# Reading a Nanobody Interface, Mutation by Mutation

The surface this nanobody covers is a set of largely hydrophobic strands bordered by loops and a helix, with acidic side chains around the rim. It belongs to a DUF2958 domain-containing protein from Cytophagales.

Target sequence: MSLLSKDQLAKLIENGKKIENGSDETVPPIVLLRLPNNPPSAWFLASVDPLNHDKAFGLIEIAGDRPELGYVSIKELEDLRGYKNQGVYHDVLYESADRLDINLYARMAKDYGQITLRFTERVTKEDLLKFKS

Starting nanobody: QVQLQESGGGLVQPGGSLRLSCAASGRISGLPIMSWFRQAPGKEREFVATAVWRGGSTFYADSVQGRFTVSRDNAKNTVYLQMNSLKPEDTAVYYCAIYAKDPSKFFSFYWGQGTQVTVSS

Modelled complex:
Amino acid sequence: MSLLSKDQLAKLIENGKKIENGSDETVPPIVLLRLPNNPPSAWFLASVDPLNHDKAFGLIEIAGDRPELGYVSIKELEDLRGYKNQGVYHDVLYESADRLDINLYARMAKDYGQITLRFTERVTKEDLLKFKS
Amino acid sequence: QVQLQESGGGLVQPGGSLRLSCAASGRISGLPIMSWFRQAPGKEREFVATAVWRGGSTFYADSVQGRFTVSRDNAKNTVYLQMNSLKPEDTAVYYCAIYAKDPSKFFSFYWGQGTQVTVSS
């Protein structure tokens, strides 16, 4: 069973092409994935490499460690297991969240200490004009 | 890069015990998730147990719950798998794996070479 739908993968590829072409368009994450462990882990994926669709880019928080931008293998995410032997799952709350550029989410996560969908105090009106889709 | 070395496998009778070790060396960034997997002949590799560094959380496959215990020694960068009440069905090559980032910020599994556990009369 694939972790990503065909539609999700297509959107990730489209974002990957924008980044590769040097576009200054916002690049919002497409999916927020979680592993149910304590401390929790999360992968907030924005793009895949257009030449290697297994190589994803996003904001990554592993076992309560400081969130940071980085890369993962989508196939390897399918091998992770957490609480009650559950695998990585989609966080449906992102479906109703603001579509912010991945770099703004990274700043918010640095401010808060975890990946968050809520604006932190340091997010300005100017940031929203620049980073909100 | 992270290097992993398993040890402690061997031949044991049903009902016996073994303790596997997985020593990690090299640069380890962040707080890793450390896991044990096993692969029996003719079968796919299966999850056995996970230890999360921060907070001490552990998780087990149903087939080993209550018989296997994972622990770690932070000073030695070593994870242990205590296997009690061993059954012939536990016969497999046991692999440790760590999910961590490299200096290029690529998060991936790093695998050991495996250690053979054989449970037989």

All structures and outcomes here are computed, not measured, and real binding may differ. Numbering runs sequentially along each chain, without an antibody scheme.

The binder's CDR3 loop lies along the target's strands, while CDR1 and CDR2 meet the neighboring loops. A script picks the binder mutations, and each design is built on and compared with the running best, initially the starting nanobody.

## Design 1

Leu31 to Phe (CDR1), Ser57 to Ile and Phe59 to Tyr (CDR2), and Lys101 to Arg (CDR3) come together. On the target, Leu31 touches Asp65, Ser57 hydrogen-bonds to the Asn38 backbone, Phe59 meets Asn37, Gly82 and Tyr83, and Lys101 forms a salt bridge with Glu68. Is predicted binding tighter, looser or the same?

About the same, so the start remains the running best. Ile57 gives up the backbone bond, but Tyr59 supplies one. Phe31 spreads onto target Ala63 and Gly64, and Arg101 keeps the salt bridge. Gains and losses may cancel.

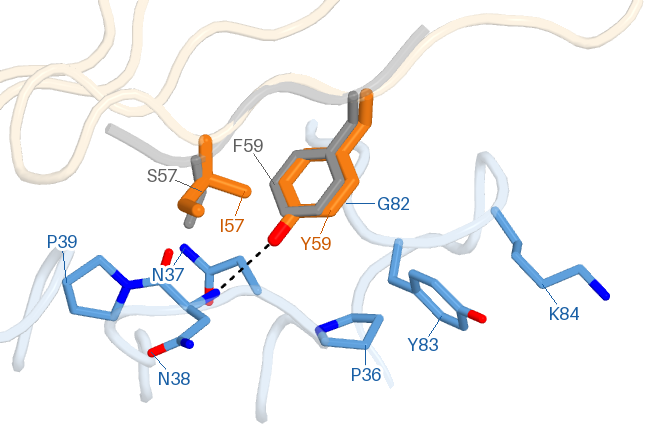
Phe59 to Tyr and Ser57 to Ile near target Asn38 and Tyr83, with old side chains gray, new ones orange and target residues blue. Each close-up shows one of several predicted models, with close polar atoms joined by dashes; the description keeps to bonds found in a majority of the models.

## Design 2

The mutations are Val52 to Ile (CDR2), and Phe106 to His and Phe107 to Tyr (CDR3). Val52 touches target Ala63, and Phe106 touches Lys55, Tyr71 and Val72. Phe107 lies against target Ile60, Ile62, Glu68 and Val72, pairing backbones with Tyr71. Would the modelled grip be firmer?

Yes, and all three carry forward. Ile52 also reaches target Asn37, His106 touches only Tyr71, and Tyr107 keeps the hydrophobic contacts and backbone bond but leaves Glu68. Ile52's extra reach may help, though no mutation is isolated.

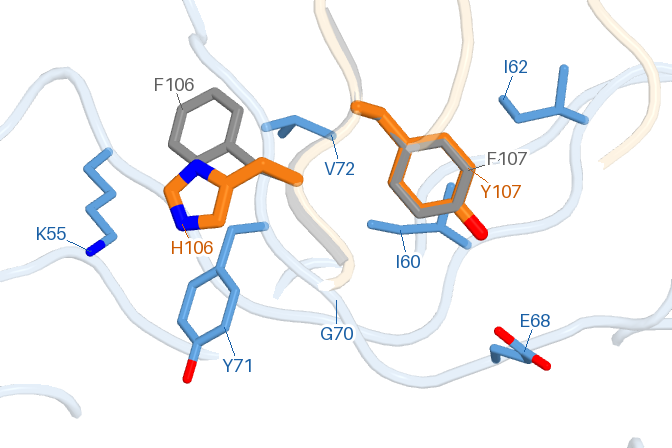
Phe107 to Tyr and Phe106 to His beside target Ile60, Ile62, Tyr71 and Val72.

## Design 3

CDR3 takes Tyr99 to Leu, Lys101 to Arg, Lys105 to Ser and Tyr107 to Leu. The tyrosines cover target Ile62, with Tyr99 also on Leu80 and Tyr107 on Ile60 and Val72. Both lysines pair with target Glu68. Is the target expected to be held less tightly?

Yes, far less, and the design is dropped. No reliable placement emerges, so new contacts cannot be read. Removing both rings from the hydrophobic patch is a plausible cause.

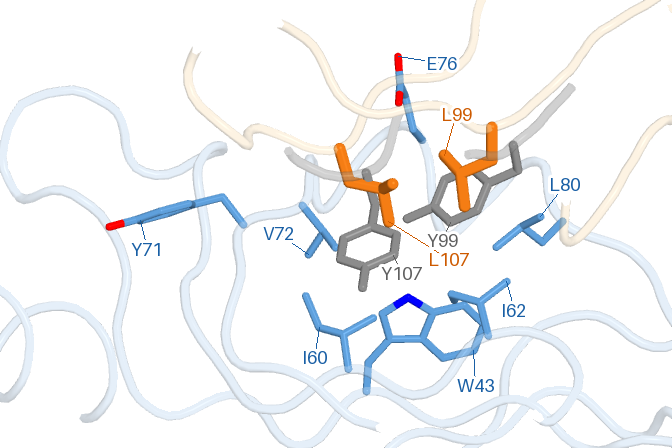
Tyr107 to Leu and Tyr99 to Leu, overlaid on the earlier pose, near target Trp43, Ile60, Ile62 and Leu80.

## Design 4

Ser57 to Glu lengthens the CDR2 residue that hydrogen-bonds to the target's Asn38 backbone. Does predicted binding go up, go down or stay flat?

It stays flat, and Ser57 remains. Glu57 keeps that bond and adds another to Asn38, while binder Leu31 loses its backbone bond to target Asp65. Exposed hydrogen bonds compete with water, which may limit their value.

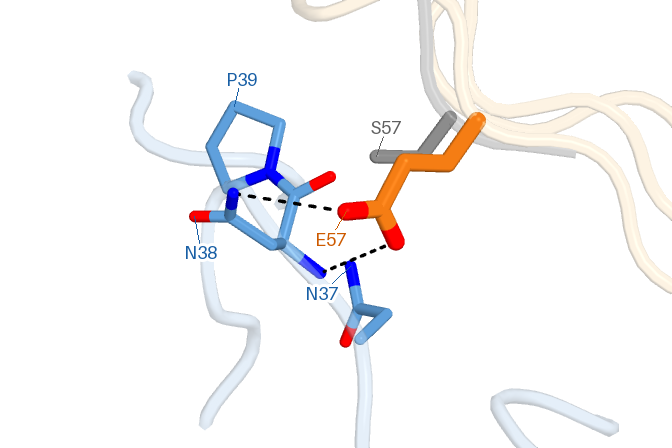
Ser57 to Glu beside target Asn37, Asn38 and Pro39.

## Design 5

Arg54 to Ser shortens a CDR2 side chain that rests on target Pro39 and hydrogen-bonds to the Gly64 backbone. What is the computed verdict: tighter, looser or unchanged?

Essentially unchanged, so Arg54 stays. Ser54 bonds to the target's Ala63 backbone instead, suggesting that arginine's length and charge are dispensable here.

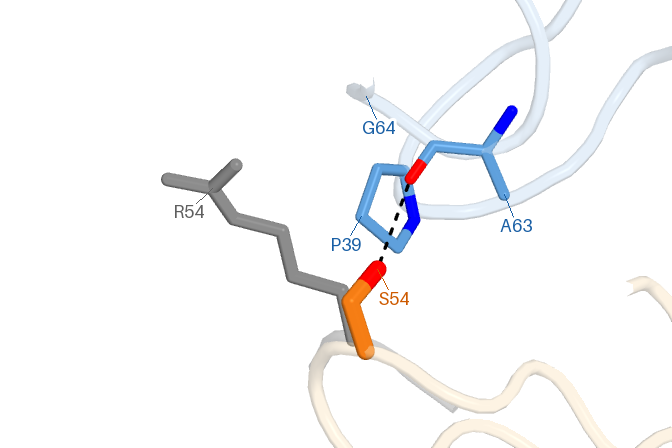
Arg54 to Ser near target Pro39, Ala63 and Gly64.

## Design 6

Ile33 to Pro in CDR1 joins Arg54 to Ser and Phe59 to Tyr. On the target, Ile33 touches Ile62, Arg54 meets Pro39 and Gly64, and Phe59 meets Asn37, Gly82 and Tyr83. Would this binder be predicted to hold more firmly?

No, less firmly, and it is discarded. Pro33 shifts to target Ala63, Ser54 finds no lasting partner, and Tyr59 bonds to the Asn38 backbone. Binder Leu31 and Thr50 lose their holds on target Asp65 and Arg81. The other mutations appeared in neutral designs, so proline, which constrains the backbone, is the likeliest suspect.

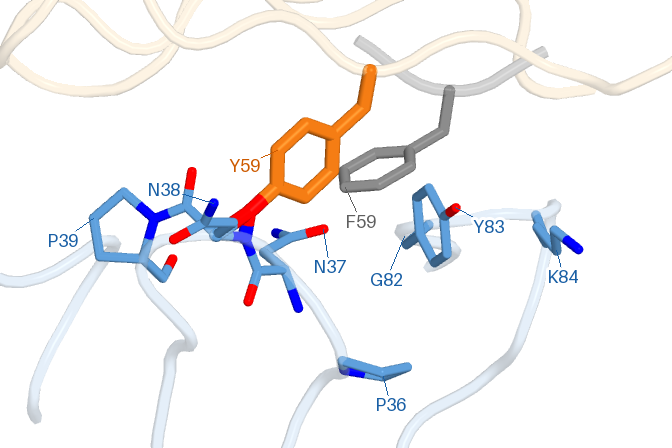
Phe59 to Tyr among target Asn37, Asn38 and Tyr83.

## Design 7

Lys101 to Tyr puts an aromatic ring where CDR3 makes a salt bridge with target Glu68. Will modelled binding be less tight?

Yes, by a wide margin, so Lys101 stays. Tyr101 makes no persistent contact, and binder Leu31 loses its bond to target Asp65, although framework Phe37 gains Asp79. A flexible positive side chain probably suits this acidic spot better than a bulky neutral ring.

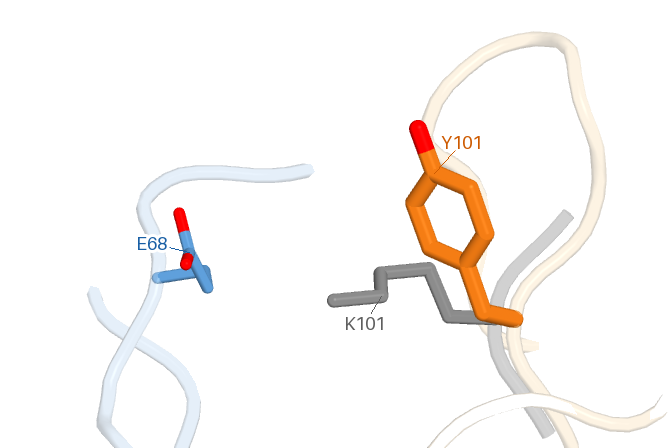
Lys101 to Tyr near target Glu68.

## Design 8

This design combines Leu31 to Lys, Ile33 to Thr, Arg54 to Val and Phe109 to Tyr. On the target, Leu31 contacts Asp65, Ile33 contacts Ile62, Arg54 meets Pro39 and Gly64, and CDR3's Phe109 lies against Glu76, Asp79 and Leu80. Up, down or flat for predicted affinity?

Sharply down, and nothing is kept. The complex is too uncertain to interpret. Polar Thr33 may suit target Ile62 poorly, but any of the mutations could contribute.

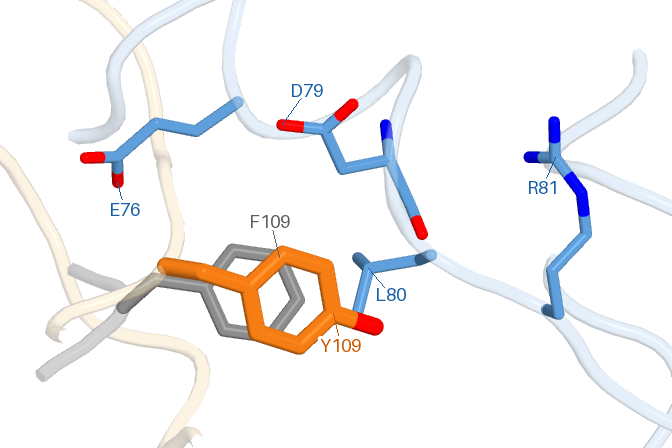
Phe109 to Tyr, overlaid on the earlier pose, near target Glu76, Asp79 and Leu80.

## Design 9

Tyr99 to Ser shrinks the CDR3 side chain lying against target Ile62 and Leu80. Is binding expected to tighten, loosen or hold level?

It loosens greatly, with no dependable binding position, so Tyr99 stays. Serine retains a hydroxyl but lacks the ring's reach and nonpolar surface, which probably anchor the loop.

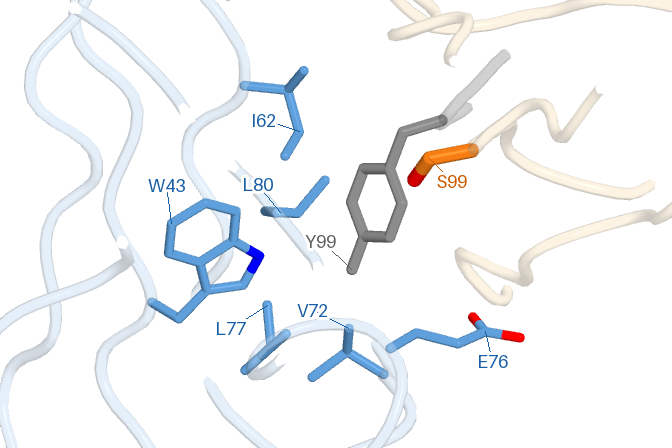
Tyr99 to Ser near target Trp43, Ile62 and Leu80.

## Design 10

Arg54 to Leu accompanies Tyr99 to Asp, Ser104 to Pro and Phe109 to Leu. On the target, Arg54 meets Pro39 and Gly64, Tyr99 covers Ile62 and Leu80, Ser104 grazes Tyr71, and Phe109 meets Glu76, Asp79 and Leu80. Would the computed hold be firmer?

No, far weaker, and the design is set aside without a trustworthy pose. Losing Tyr99 could suffice, as design 9 suggests, and aspartate brings charge to a hydrophobic patch. The other mutations cannot be judged separately.

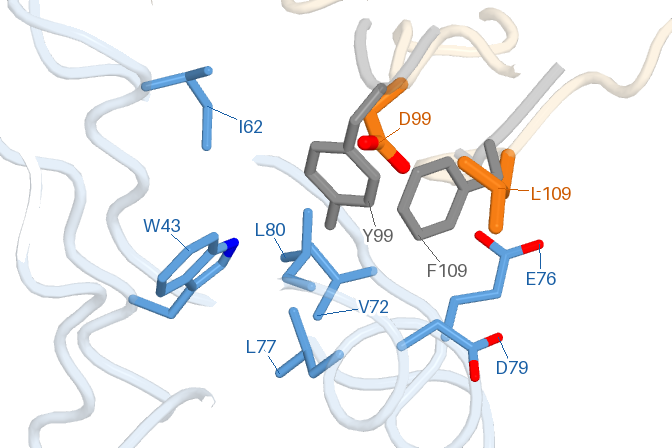
Tyr99 to Asp and Phe109 to Leu, overlaid on the earlier pose, near target Trp43, Ile62, Glu76 and Leu80.

## Design 11

Gly30 to Arg (CDR1) and Trp53 to Arg (CDR2) join Lys101 to Arg and Phe109 to Leu. Gly30 brushes target Asp65, and Trp53 has no regular partner. Lys101 pairs with target Glu68, and Phe109 meets Glu76, Asp79 and Leu80. Does the prediction show a looser complex?

No, a tighter one, and all four carry forward. Arg30 and Arg53 form salt bridges with target Asp65, although Arg30 nears the like-charged Arg66. Arg101 keeps target Glu68 and bonds to the Leu69 backbone, while Leu109 retains Leu80 and a backbone bond to Glu76. Binder Leu31 releases target Asp65, and binder Arg45 releases Asp79. Better charge matching plausibly explains the gain, though the credit cannot be divided.

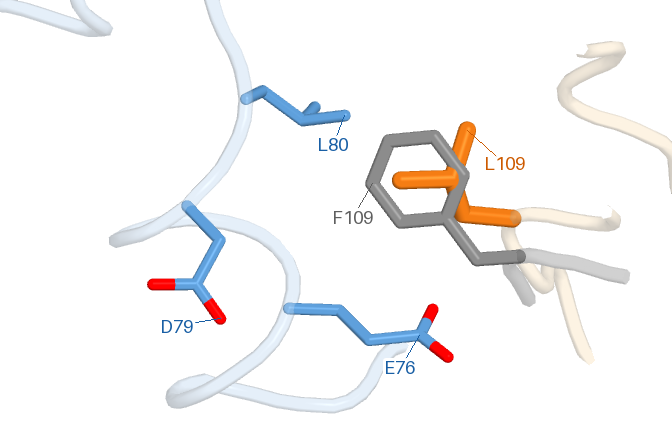
Phe109 to Leu beside target Glu76, Asp79 and Leu80.

## Design 12

Phe59 to Tyr, now alone, adds a hydroxyl to a ring resting on target Tyr83. Does modelled binding rise, fall or stay flat?

It stays flat, so Phe59 remains. Tyr59 adds contact with target Asn37 and Asn38, including a bond to the Asn38 backbone. As in design 4, extra bonding to this loop seems to bring little.

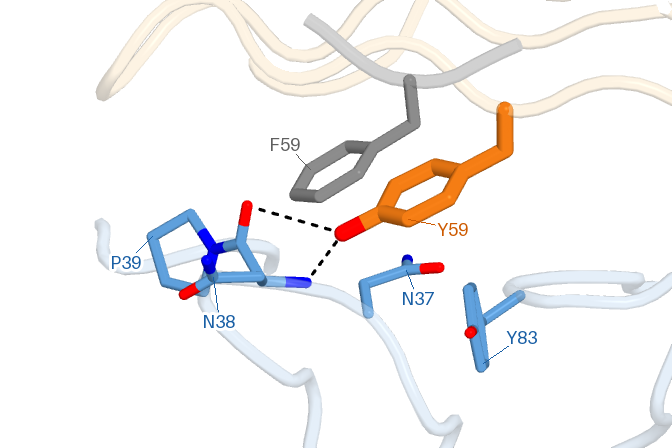
Phe59 to Tyr near target Asn37, Asn38 and Tyr83.

## Design 13

Pro32 to Phe alters a CDR1 residue touching target Ile62 and Asp65. Tighter, looser or the same in the prediction?

Tighter, and Phe32 joins the running best. It touches the same residues, while binder Phe59 gains target Asn38 and binder Lys105 regains its salt bridge with Glu68. A larger ring may cover Ile62 better, or removing proline may let the loop settle.

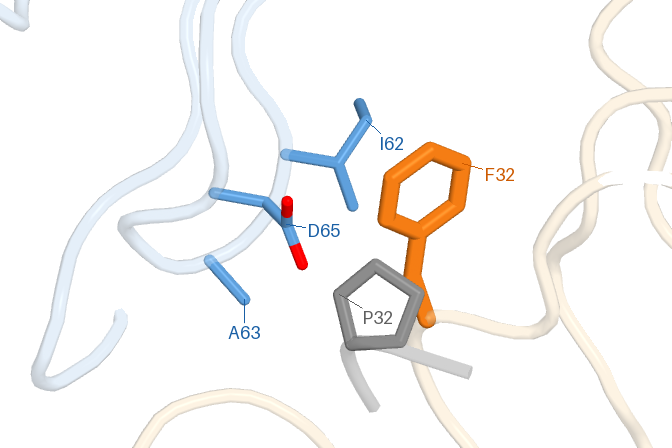
Pro32 to Phe beside target Ile62, Ala63 and Asp65.

## Design 14

Phe59 to Val trims the side chain touching target Asn38 and Tyr83. Would the binder be expected to grip more firmly?

No, about as firmly as before, and Phe59 stays. Val59 keeps only target Tyr83. With Phe, Tyr and Val performing alike, modest nonpolar contact appears sufficient.

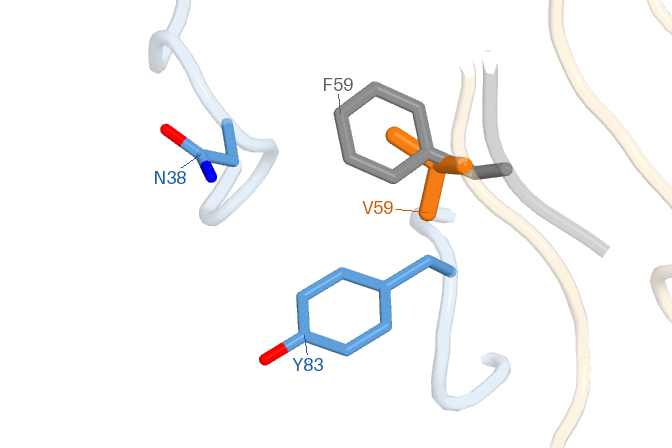
Phe59 to Val near target Asn38 and Tyr83.

## Design 15

Leu109 to Arg adds charge to a CDR3 residue whose backbone hydrogen-bonds to target Glu76. Will the target be bound less tightly in the model?

No, more tightly, and Arg109 is kept. It loses that bond and lies against target Leu80, while binder Ser108 bonds to Glu76, Tyr107 gains Gly70 and Phe59 gains Pro39. Arg109 makes no salt bridge, so the cause may be a subtle reseating or general attraction to nearby acids.

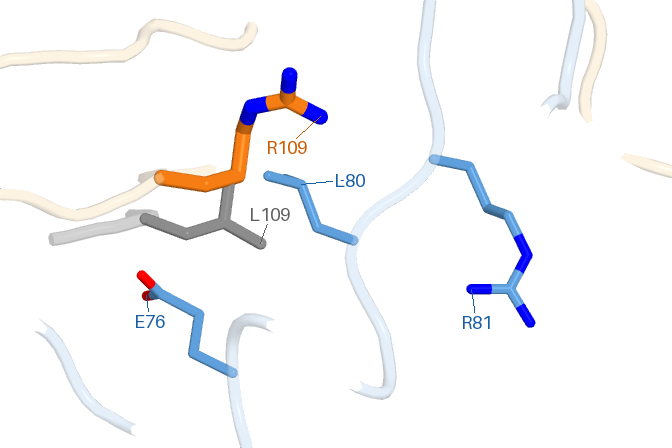
Leu109 to Arg near target Glu76, Leu80 and Arg81.

## Design 16

Tyr107 to Trp enlarges a ring that sits against target Ile60, Ile62 and Gly70, at a position that pairs backbones with Tyr71. Is computed binding up, down or flat?

Far down, with no convincing docked arrangement, so Tyr107 stays. The site accepts Phe and Tyr, but tryptophan's double ring is probably too wide and may disrupt the backbone pairing.

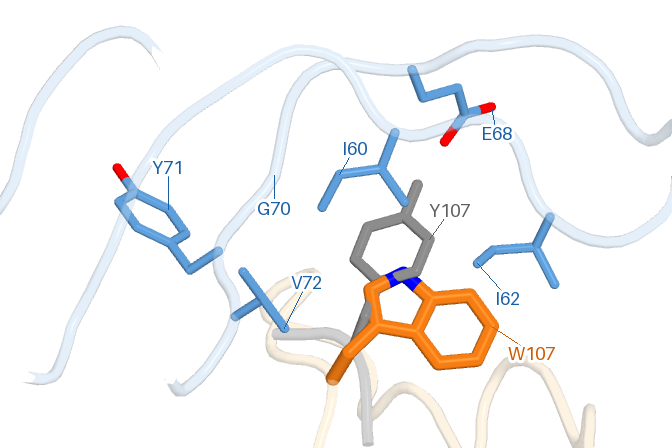
Tyr107 to Trp among target Ile60, Ile62, Gly70 and Tyr71.

## Design 17

Lys105 to Tyr changes a CDR3 residue with a salt bridge to target Glu68 and a backbone bond to Tyr71. Is predicted binding stronger, weaker or similar?

Similar, and Lys105 remains. Tyr105 keeps the backbone bond and leans on Glu68, while binder Arg101 also loses its salt bridge there. The backbone pairing may matter more than this charge, and design 7's decline may involve more than a lost bridge.

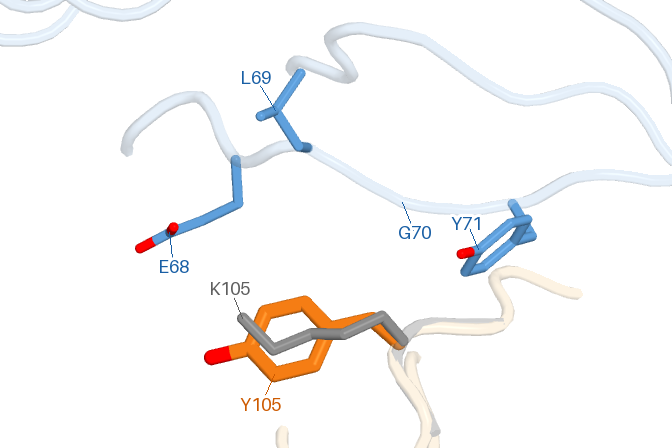
Lys105 to Tyr beside target Glu68, Gly70 and Tyr71.

## What this target wants

The overall best is design 15, confidently placed and predicted to bind far better than the start. It carries Arg30, Phe32, Ile52, Arg53, Arg101, His106, Tyr107 and Arg109.

Final nanobody: QVQLQESGGGLVQPGGSLRLSCAASGRISRLFIMSWFRQAPGKEREFVATAIRRGGSTFYADSVQGRFTVSRDNAKNTVYLQMNSLKPEDTAVYYCAIYARDPSKHYSRYWGQGTQVTVSS

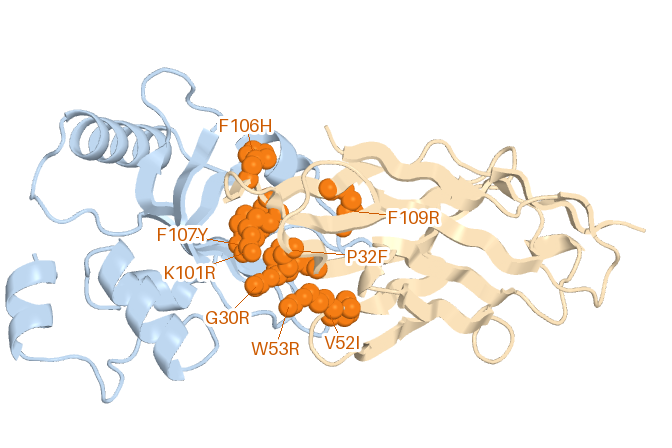
The whole final complex, with the target pale blue, the binder pale orange and side chains that differ from the start as orange spheres.

The predictions favor a hydrophobic center. Binder Tyr99 covers target Ile62 and Leu80 and hydrogen-bonds to Trp43, a single aromatic ring at 107 fits against Ile60 and Ile62, and Phe32 and Ile33 close over Ile62. The backbones of binder residues 105 and 107 pair with target Tyr71.

Around that center, they favor positive side chains: binder Arg30 and Arg53 facing target Asp65, Arg30 and Lys or Arg at 101 facing Glu68, and Arg109 beside Leu80. Binder positions 54, 57, 59 and 105 tolerate the single substitutions tried, and added hydrogen bonds to target Asn38 bring no clear gain.

The predictions argue against shrinking binder Tyr99, putting Trp at 107 or putting Tyr at 101. Replacing Ile33 also looks risky, though that evidence comes only from combined mutations.